User: A target phenylalanine meets three nanobody side chains in the starting model. What are the sequences?

The target, a DUF4279 domain-containing protein from Pseudomonadota: MITTVNQDDCLDYFVVVHGIDPQTYERMAVHFECRRGGVRPTDQSRFISIPVTVGTLGSTLAWVKTELNGRHYELHLIVSVATNLSWGEVLIPAQIALLAGQAEAAIKIVFQLKRT

The starting nanobody, numbered sequentially: DVQLVESGGGLVQPGGSLRLSCAASGRTFSINAMGWFRQAPGKAREFVVAISDDYIVSDAVSLEGRFTISRDNAKNTVYLQINSLRPEDTAVYYCASLSYGSLFGKIRPENVDYWGQGTLVTVSS

Folding the sequences together gives this model.
């Protein structure tokens, strides 16, 4: 378990939407003013990665669920942790867990060991 | 642990093409994704494109049509095909290894696990 209590740790949050077509990607990129994403070569589906904060997570998830209603996609909340510790904990606030659950977003924790 | 060696840079005319290569050696089974950054004179090092098992990832739509990444897993080598070269593409191009998870967040030089030494691309005007 990775902790965020170390002052040197870096935490970032992203809402990532996978499995969308190029037209949907472009609409989302314009709306969120964010063109961070990728393409899966096998079927040409795309993902978009939208930076969020604790304050914008709820509205971002709500927008995605409304605009993509009835479409095929996967939704992840990415918690990105960069740490120099070999032990610790990652704390998911109850409000974050509730918002992710209501949106049917899987929470994925991604970590990188910082090196000096 | 892991060594990345770029090749294929050189001097080209505007409109020309180059194919850069990056061969990985060492503990290559620990590499989840490989990609390219570039650094123009006087500018910060910027992400260009990366490839993993699942995705090809880039940050800039304008680069998508001119830059094509591919991978040969048997040789632990990635390639960057650069077409329609412009003077603005003049830079040192660096091969980089990245963790799979970093592909979904910000891709910054600080998130790179291993760097190559770079290969210079000069587009004369």

Model: That is the target's Phe47, on a strand, touching the nanobody's Tyr55 and Val57 in CDR2 and Phe104 in CDR3. All structures here are modelled, so every effect on binding is a prediction, not a measurement. Each round is compared with the baseline, the best design so far.

User: What does Y55E/K106N do?

Model: It is predicted to be very harmful, and the model cannot place the nanobody reliably. Tyr55 lies against the target's His18, Val39, Arg40 and Phe47, hydrogen-bonding to His18 and Arg40, while CDR3's Lys106 only grazes target Phe14. Losing the ring is the likelier cause, though the edits are not separated.

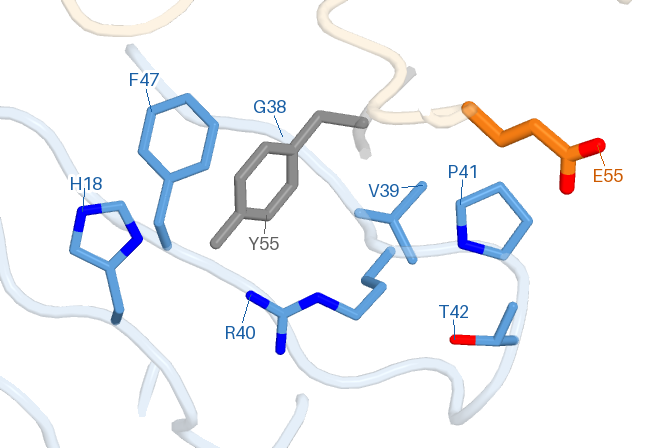
Y55E laid onto the earlier pose near target His18, Arg40 and Phe47, with the old side chain gray, the new one orange and target residues blue. Dashes in these pictures mark polar contacts in a single prediction; the discussion ignores those that don't recur across predictions.

User: And D54A, in CDR2?

Model: It ranks lower. Aspartate and alanine both just brush the target's Val39, Arg40 and Pro41, so contacts do not explain the drop. A negative charge near Arg40 may help even at a distance.

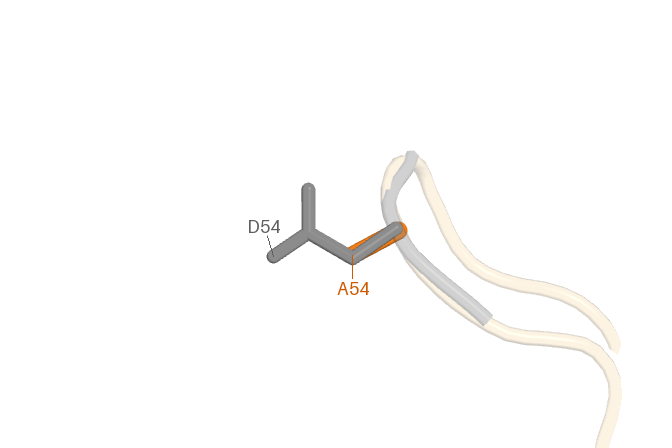
D54A, with no target residue close enough to draw.

User: How does L103T/F104V fare in CDR3?

Model: It is predicted to bind much worse, with no dependable pose. Leu103 hardly reaches the target, but Phe104 covers its Val16, His18 and Phe47. Valine probably fills too little of that surface, although either edit could contribute.

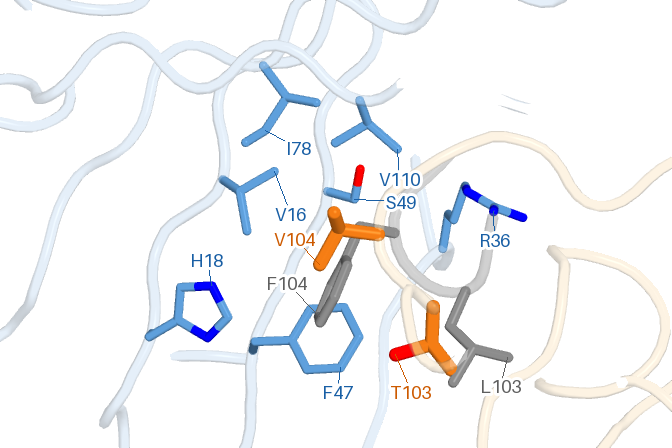
L103T/F104V near target Val16, His18 and Phe47.

User: What about I56F/L103Q?

Model: Binding is far less likely, by the model, and the pose is uncertain. Ile56 pairs its backbone with target Val39 and rests its side chain on target Pro41. A bulky ring might disturb that pairing, but the loss of Leu103 could also matter.

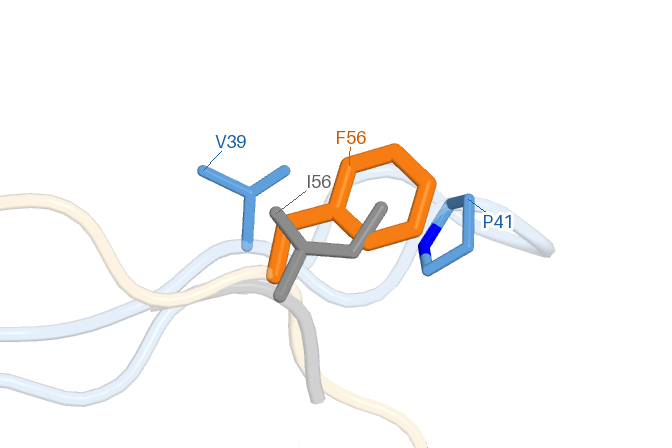
I56F near target Val39 and Pro41.

User: What happens with I107E?

Model: This CDR3 edit is predicted to be harmful. Isoleucine only skims the target's Arg36, whereas glutamate forms a salt bridge with it. The new contact does not account for the result; perhaps isoleucine supports the loop's own shape.

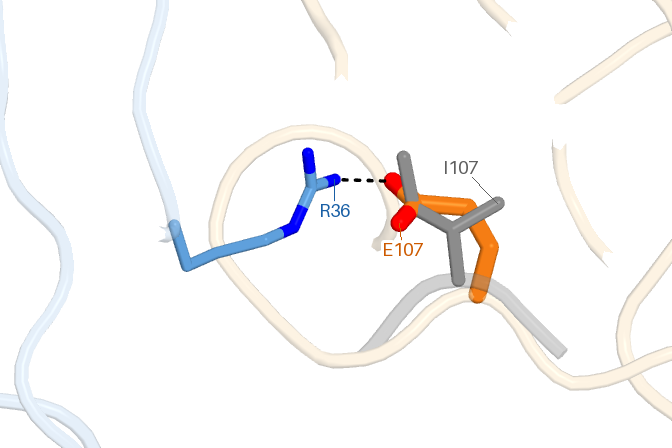
I107E beside target Arg36.

User: And S58T/D59P/F104L?

Model: It ranks far lower, and no convincing pose emerges. In CDR2, Ser58 has a backbone hydrogen bond with target Gly37, and Asp59 a salt bridge with target Arg36. Proline removes the charge and constrains the backbone, while leucine replaces the ring at 104, so blame cannot be assigned.

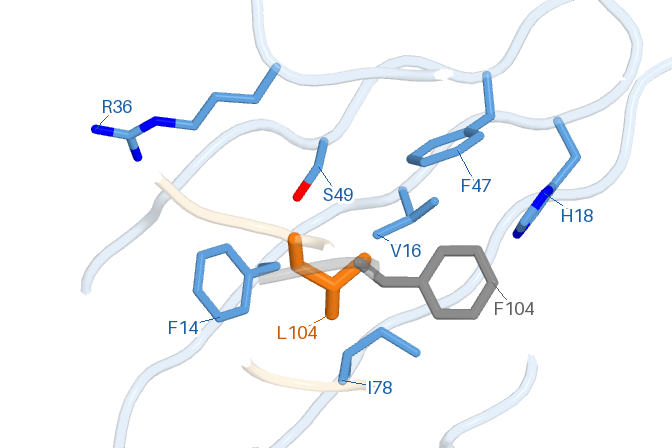
F104L near target Val16, His18 and Phe47.

User: How does S58E/S102E compare?

Model: It is predicted to be harmless, and the baseline stays. In CDR3, Glu102 packs against and hydrogen-bonds to target Gln112, where serine made almost no contact. Position 58 loses its bond to target Gly37, however, so gain and loss may cancel.

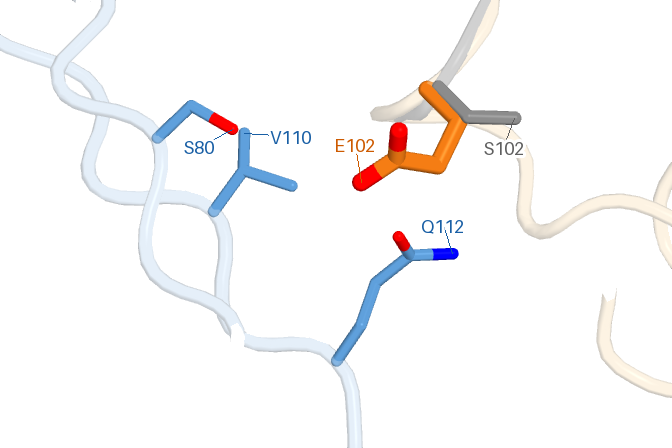
S102E near target Ser80, Val110 and Gln112.

User: What about Y55F/D59A/G105Q?

Model: It ranks about level and is not kept. Phe55 lacks tyrosine's hydrogen bonds but still sits against the target's His18, Arg40 and Phe47, suggesting that the ring matters more than the hydroxyl. Ala59 gives up the salt bridge with target Arg36, while CDR3's Gln105 trades a backbone bond to that arginine for contact with target Phe14.

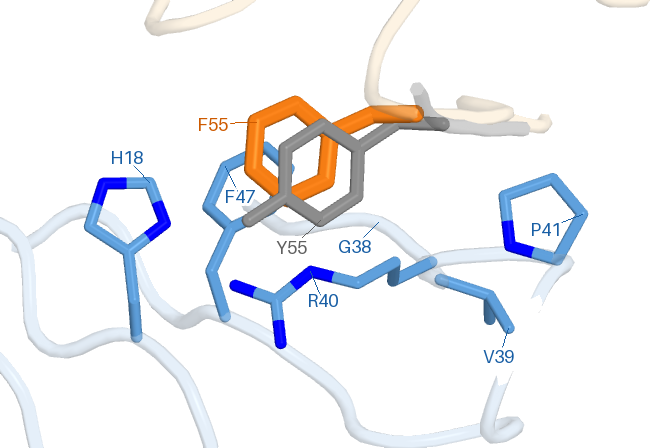
Y55F near target His18, Arg40 and Phe47.

User: And G105V alone?

Model: It is predicted to bind better and becomes the baseline. Glycine offers only a backbone bond to target Arg36; valine nestles against the target's Phe14 and Ser80, and the nanobody's Lys106 now meets Phe14 too. A compact nonpolar side chain seems to fill space that glycine leaves empty.

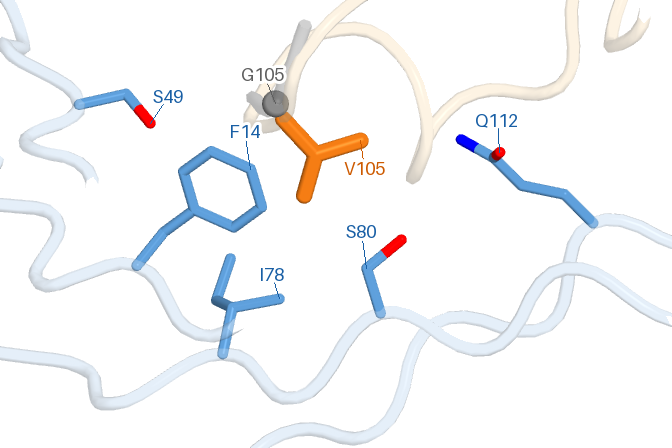
G105V near target Phe14, Ile78 and Ser80.

User: What does Y55K/G101N do?

Model: The model finds it much less likely to bind and settles on no pose. CDR3's Gly101 scarcely touches target Val110, though replacing it could strain the loop. Lysine at 55 removes the ring and would put a positive charge near target Arg40, a plausible repulsion.

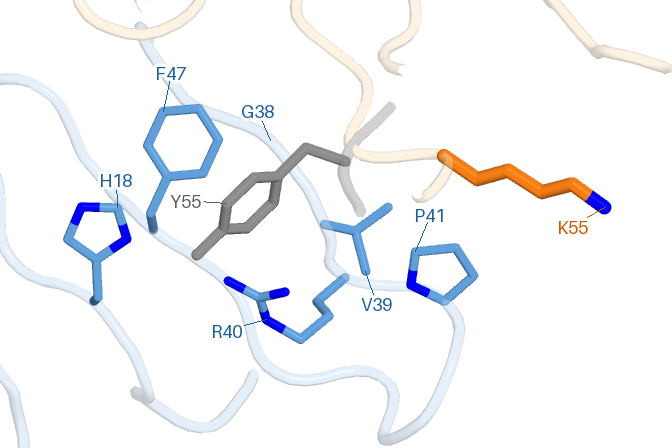
Y55K near target His18, Arg40 and Phe47.

User: How about D54E/S99R/S102D?

Model: The trio is predicted to be helpful and is carried forward. Glu54, longer than aspartate, reaches a salt bridge with target Arg40. In CDR3, Arg99 gains contact with target Leu113, and Asp102 hydrogen-bonds to target Gln112. The nanobody's Lys106 and Glu110 also add backbone bonds to the target's Gln112 and Arg115, respectively. No single edit can claim the gain.

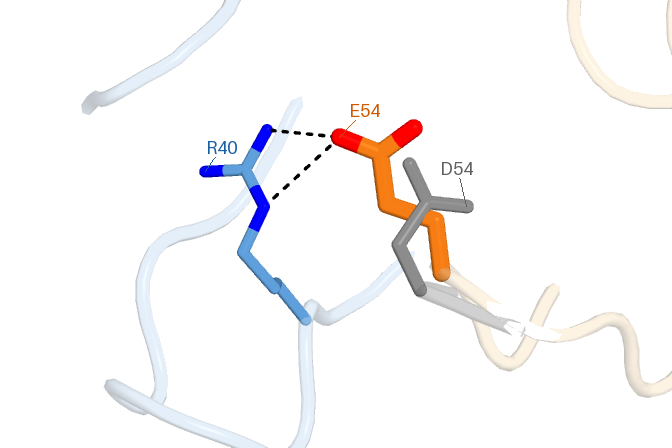
D54E beside target Arg40.

User: What happens with F104P?

Model: It ranks far lower. Proline touches the target's Val16 and Phe47 but loses its His18 and, lacking an amide hydrogen, the backbone bond to its Ser49. The neighbouring Val105 also lets go of the target's Phe14, Arg36 and Ser80. Phenylalanine apparently both fills its site and helps position the loop.

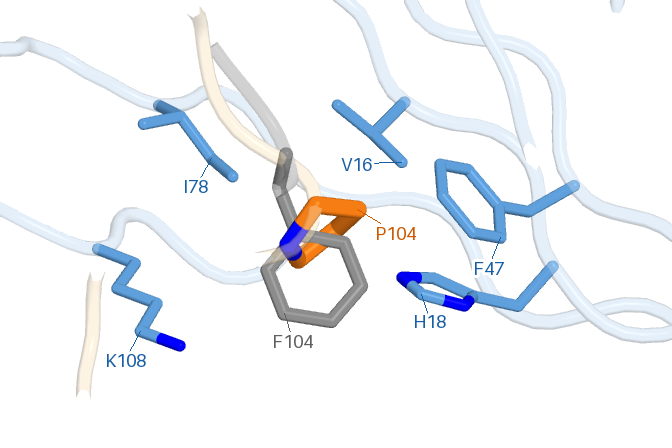
F104P near target Val16, His18 and Phe47.

User: And I56T/K106P?

Model: Much worse binding is predicted. Thr56 keeps the backbone pairing with target Val39 but no longer rests on target Pro41. Pro106 cannot donate lysine's backbone bond to target Gln112, and the nanobody's Tyr55 loses target His18. Both loops are disturbed, so either edit may be responsible.

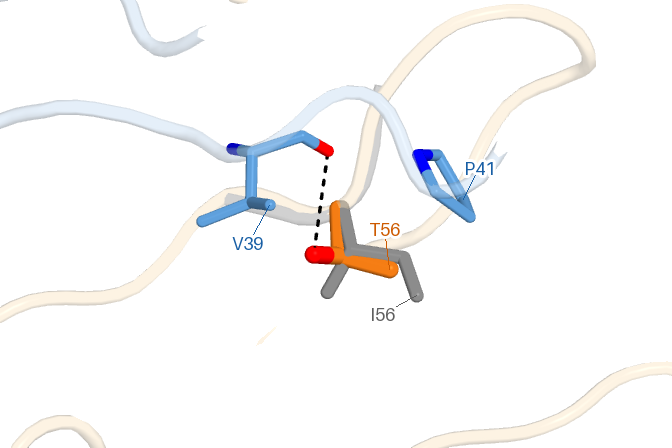
I56T near target Val39 and Pro41.

User: How does I56L/F104V do?

Model: The pair is predicted to be very harmful. Leu56 stays paired with target Val39 but misses target Pro41, while Val104 keeps the target's Phe47 and Ser49 but not its His18. With those backbone bonds intact, side-chain shape looks like the problem.

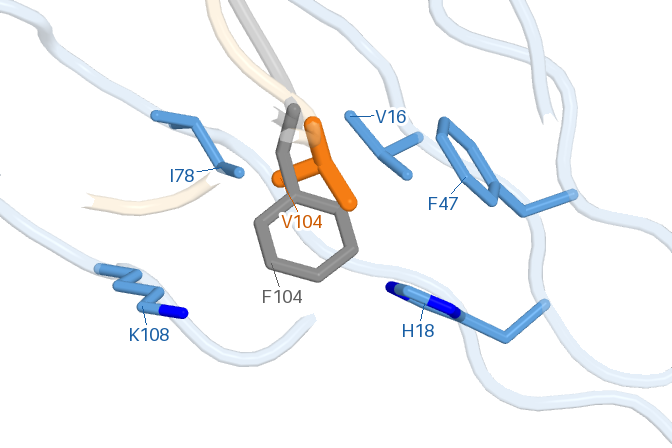
F104V near target Val16, His18 and Phe47.

User: What about Y55M/V105G?

Model: It is less likely to bind, by the model. The pose shifts, and of tyrosine's target partners Met55 retains only Phe47. Gly105 loses valine's packing on the target's Phe14, Ile78, Ser80 and Gln112, and the nanobody's Glu54 parts from target Arg40. Undoing G105V probably explains some of the drop.

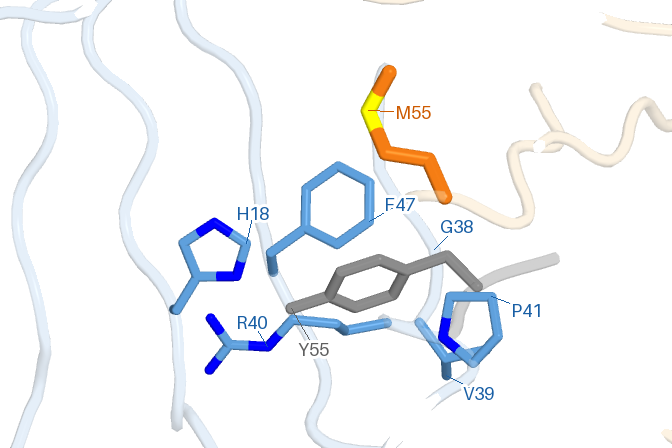
Y55M near target His18, Arg40 and Phe47.

User: And V105F/D113W?

Model: It ranks much lower. Phe105 still touches the target's Phe14 and Ser80, and CDR3's Trp113 gains contact with target Leu113. But the nanobody's Asp102 and Lys106 lose their bonds to target Gln112, and its Arg108 loses a salt bridge with target Asp12. One or both large rings may crowd the loop.

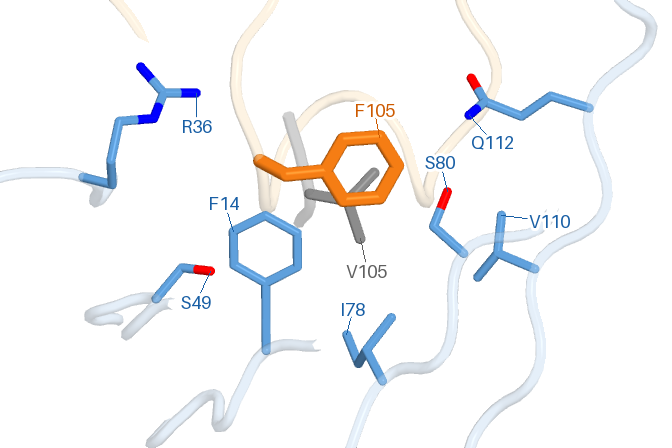
V105F near target Phe14, Ser80 and Gln112.

User: What does Y100R/D113I do?

Model: It is predicted to bind better, making it the new baseline. CDR3 position 100 has no lasting target contact before or after. Ile113 packs against target Leu113 and makes a backbone bond to target Arg115, both of which aspartate only brushed. The nanobody's Arg99 also bonds to the backbone of target Phe111. The nonpolar match is a plausible cause, but Arg100 could act indirectly.

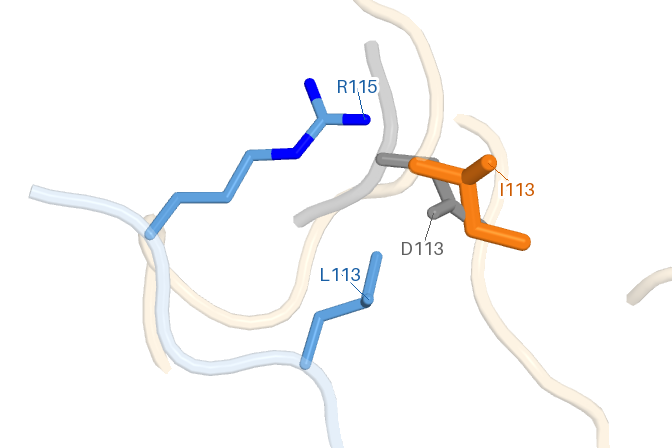
D113I near target Leu113 and Arg115.

User: How about E54D/I56L/N111D?

Model: Binding becomes far less likely, by the model. The shorter Asp54 loses the salt bridge with target Arg40, and Leu56 again misses target Pro41. In CDR3, Asp111 keeps asparagine's hydrogen bond to target Gln112 but loses the one to the backbone of target Leu113, perhaps because it lacks the amide donor. Any of these could contribute.

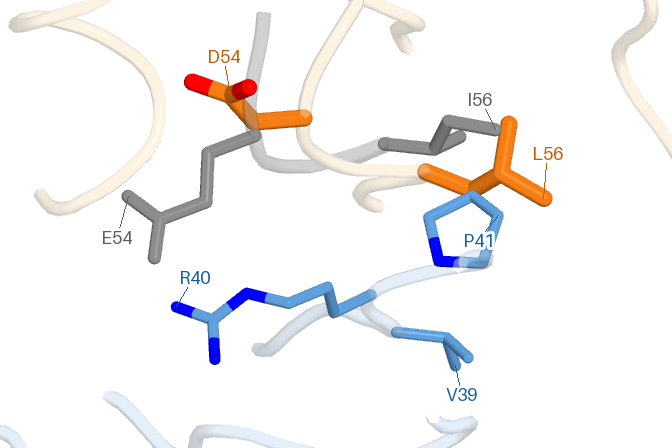
E54D/I56L near target Val39, Arg40 and Pro41.

User: Which design is best overall?

Model: The one carrying D54E/S99R/Y100R/S102D/G105V/D113I, which ranks far higher than the start and has a confidently modelled interface.

Its sequence: DVQLVESGGGLVQPGGSLRLSCAASGRTFSINAMGWFRQAPGKAREFVVAISDEYIVSDAVSLEGRFTISRDNAKNTVYLQINSLRPEDTAVYYCASLRRGDLFVKIRPENVIYWGQGTLVTVSS

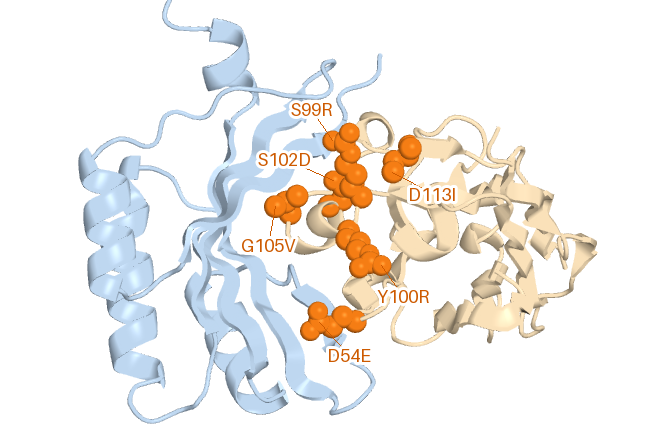
The final complex, with the target pale blue, the nanobody pale orange and side chains that differ from the start as orange spheres.

User: What does this target want from a binder?

Model: The predictions favor aromatic rings at nanobody positions 55 and 104, against the target's His18 and Phe47. Tyrosine or phenylalanine appears to serve at 55, while only phenylalanine fares well at 104. In CDR2 they also favor glutamate at 54, reaching target Arg40, and isoleucine at 56, pairing with target Val39 and resting on target Pro41.

In CDR3 they favor compact valine at 105, against the target's Phe14 and Ser80, and isoleucine at 113, against target Leu113. Arg99, Asp102, Lys106, Glu110 and Asn111 of the nanobody hold the target's stretch from Phe111 to Arg115, largely through hydrogen bonds.

They disfavor losing either ring, alanine at 54, proline at 104 and glutamate at 107, despite its salt bridge. Replacing Ile56, putting proline at 106 or placing large rings at 105 and 113 also looks unfavorable. Only the effects of D54A, I107E, G105V and F104P are isolated, so the other preferences are less certain.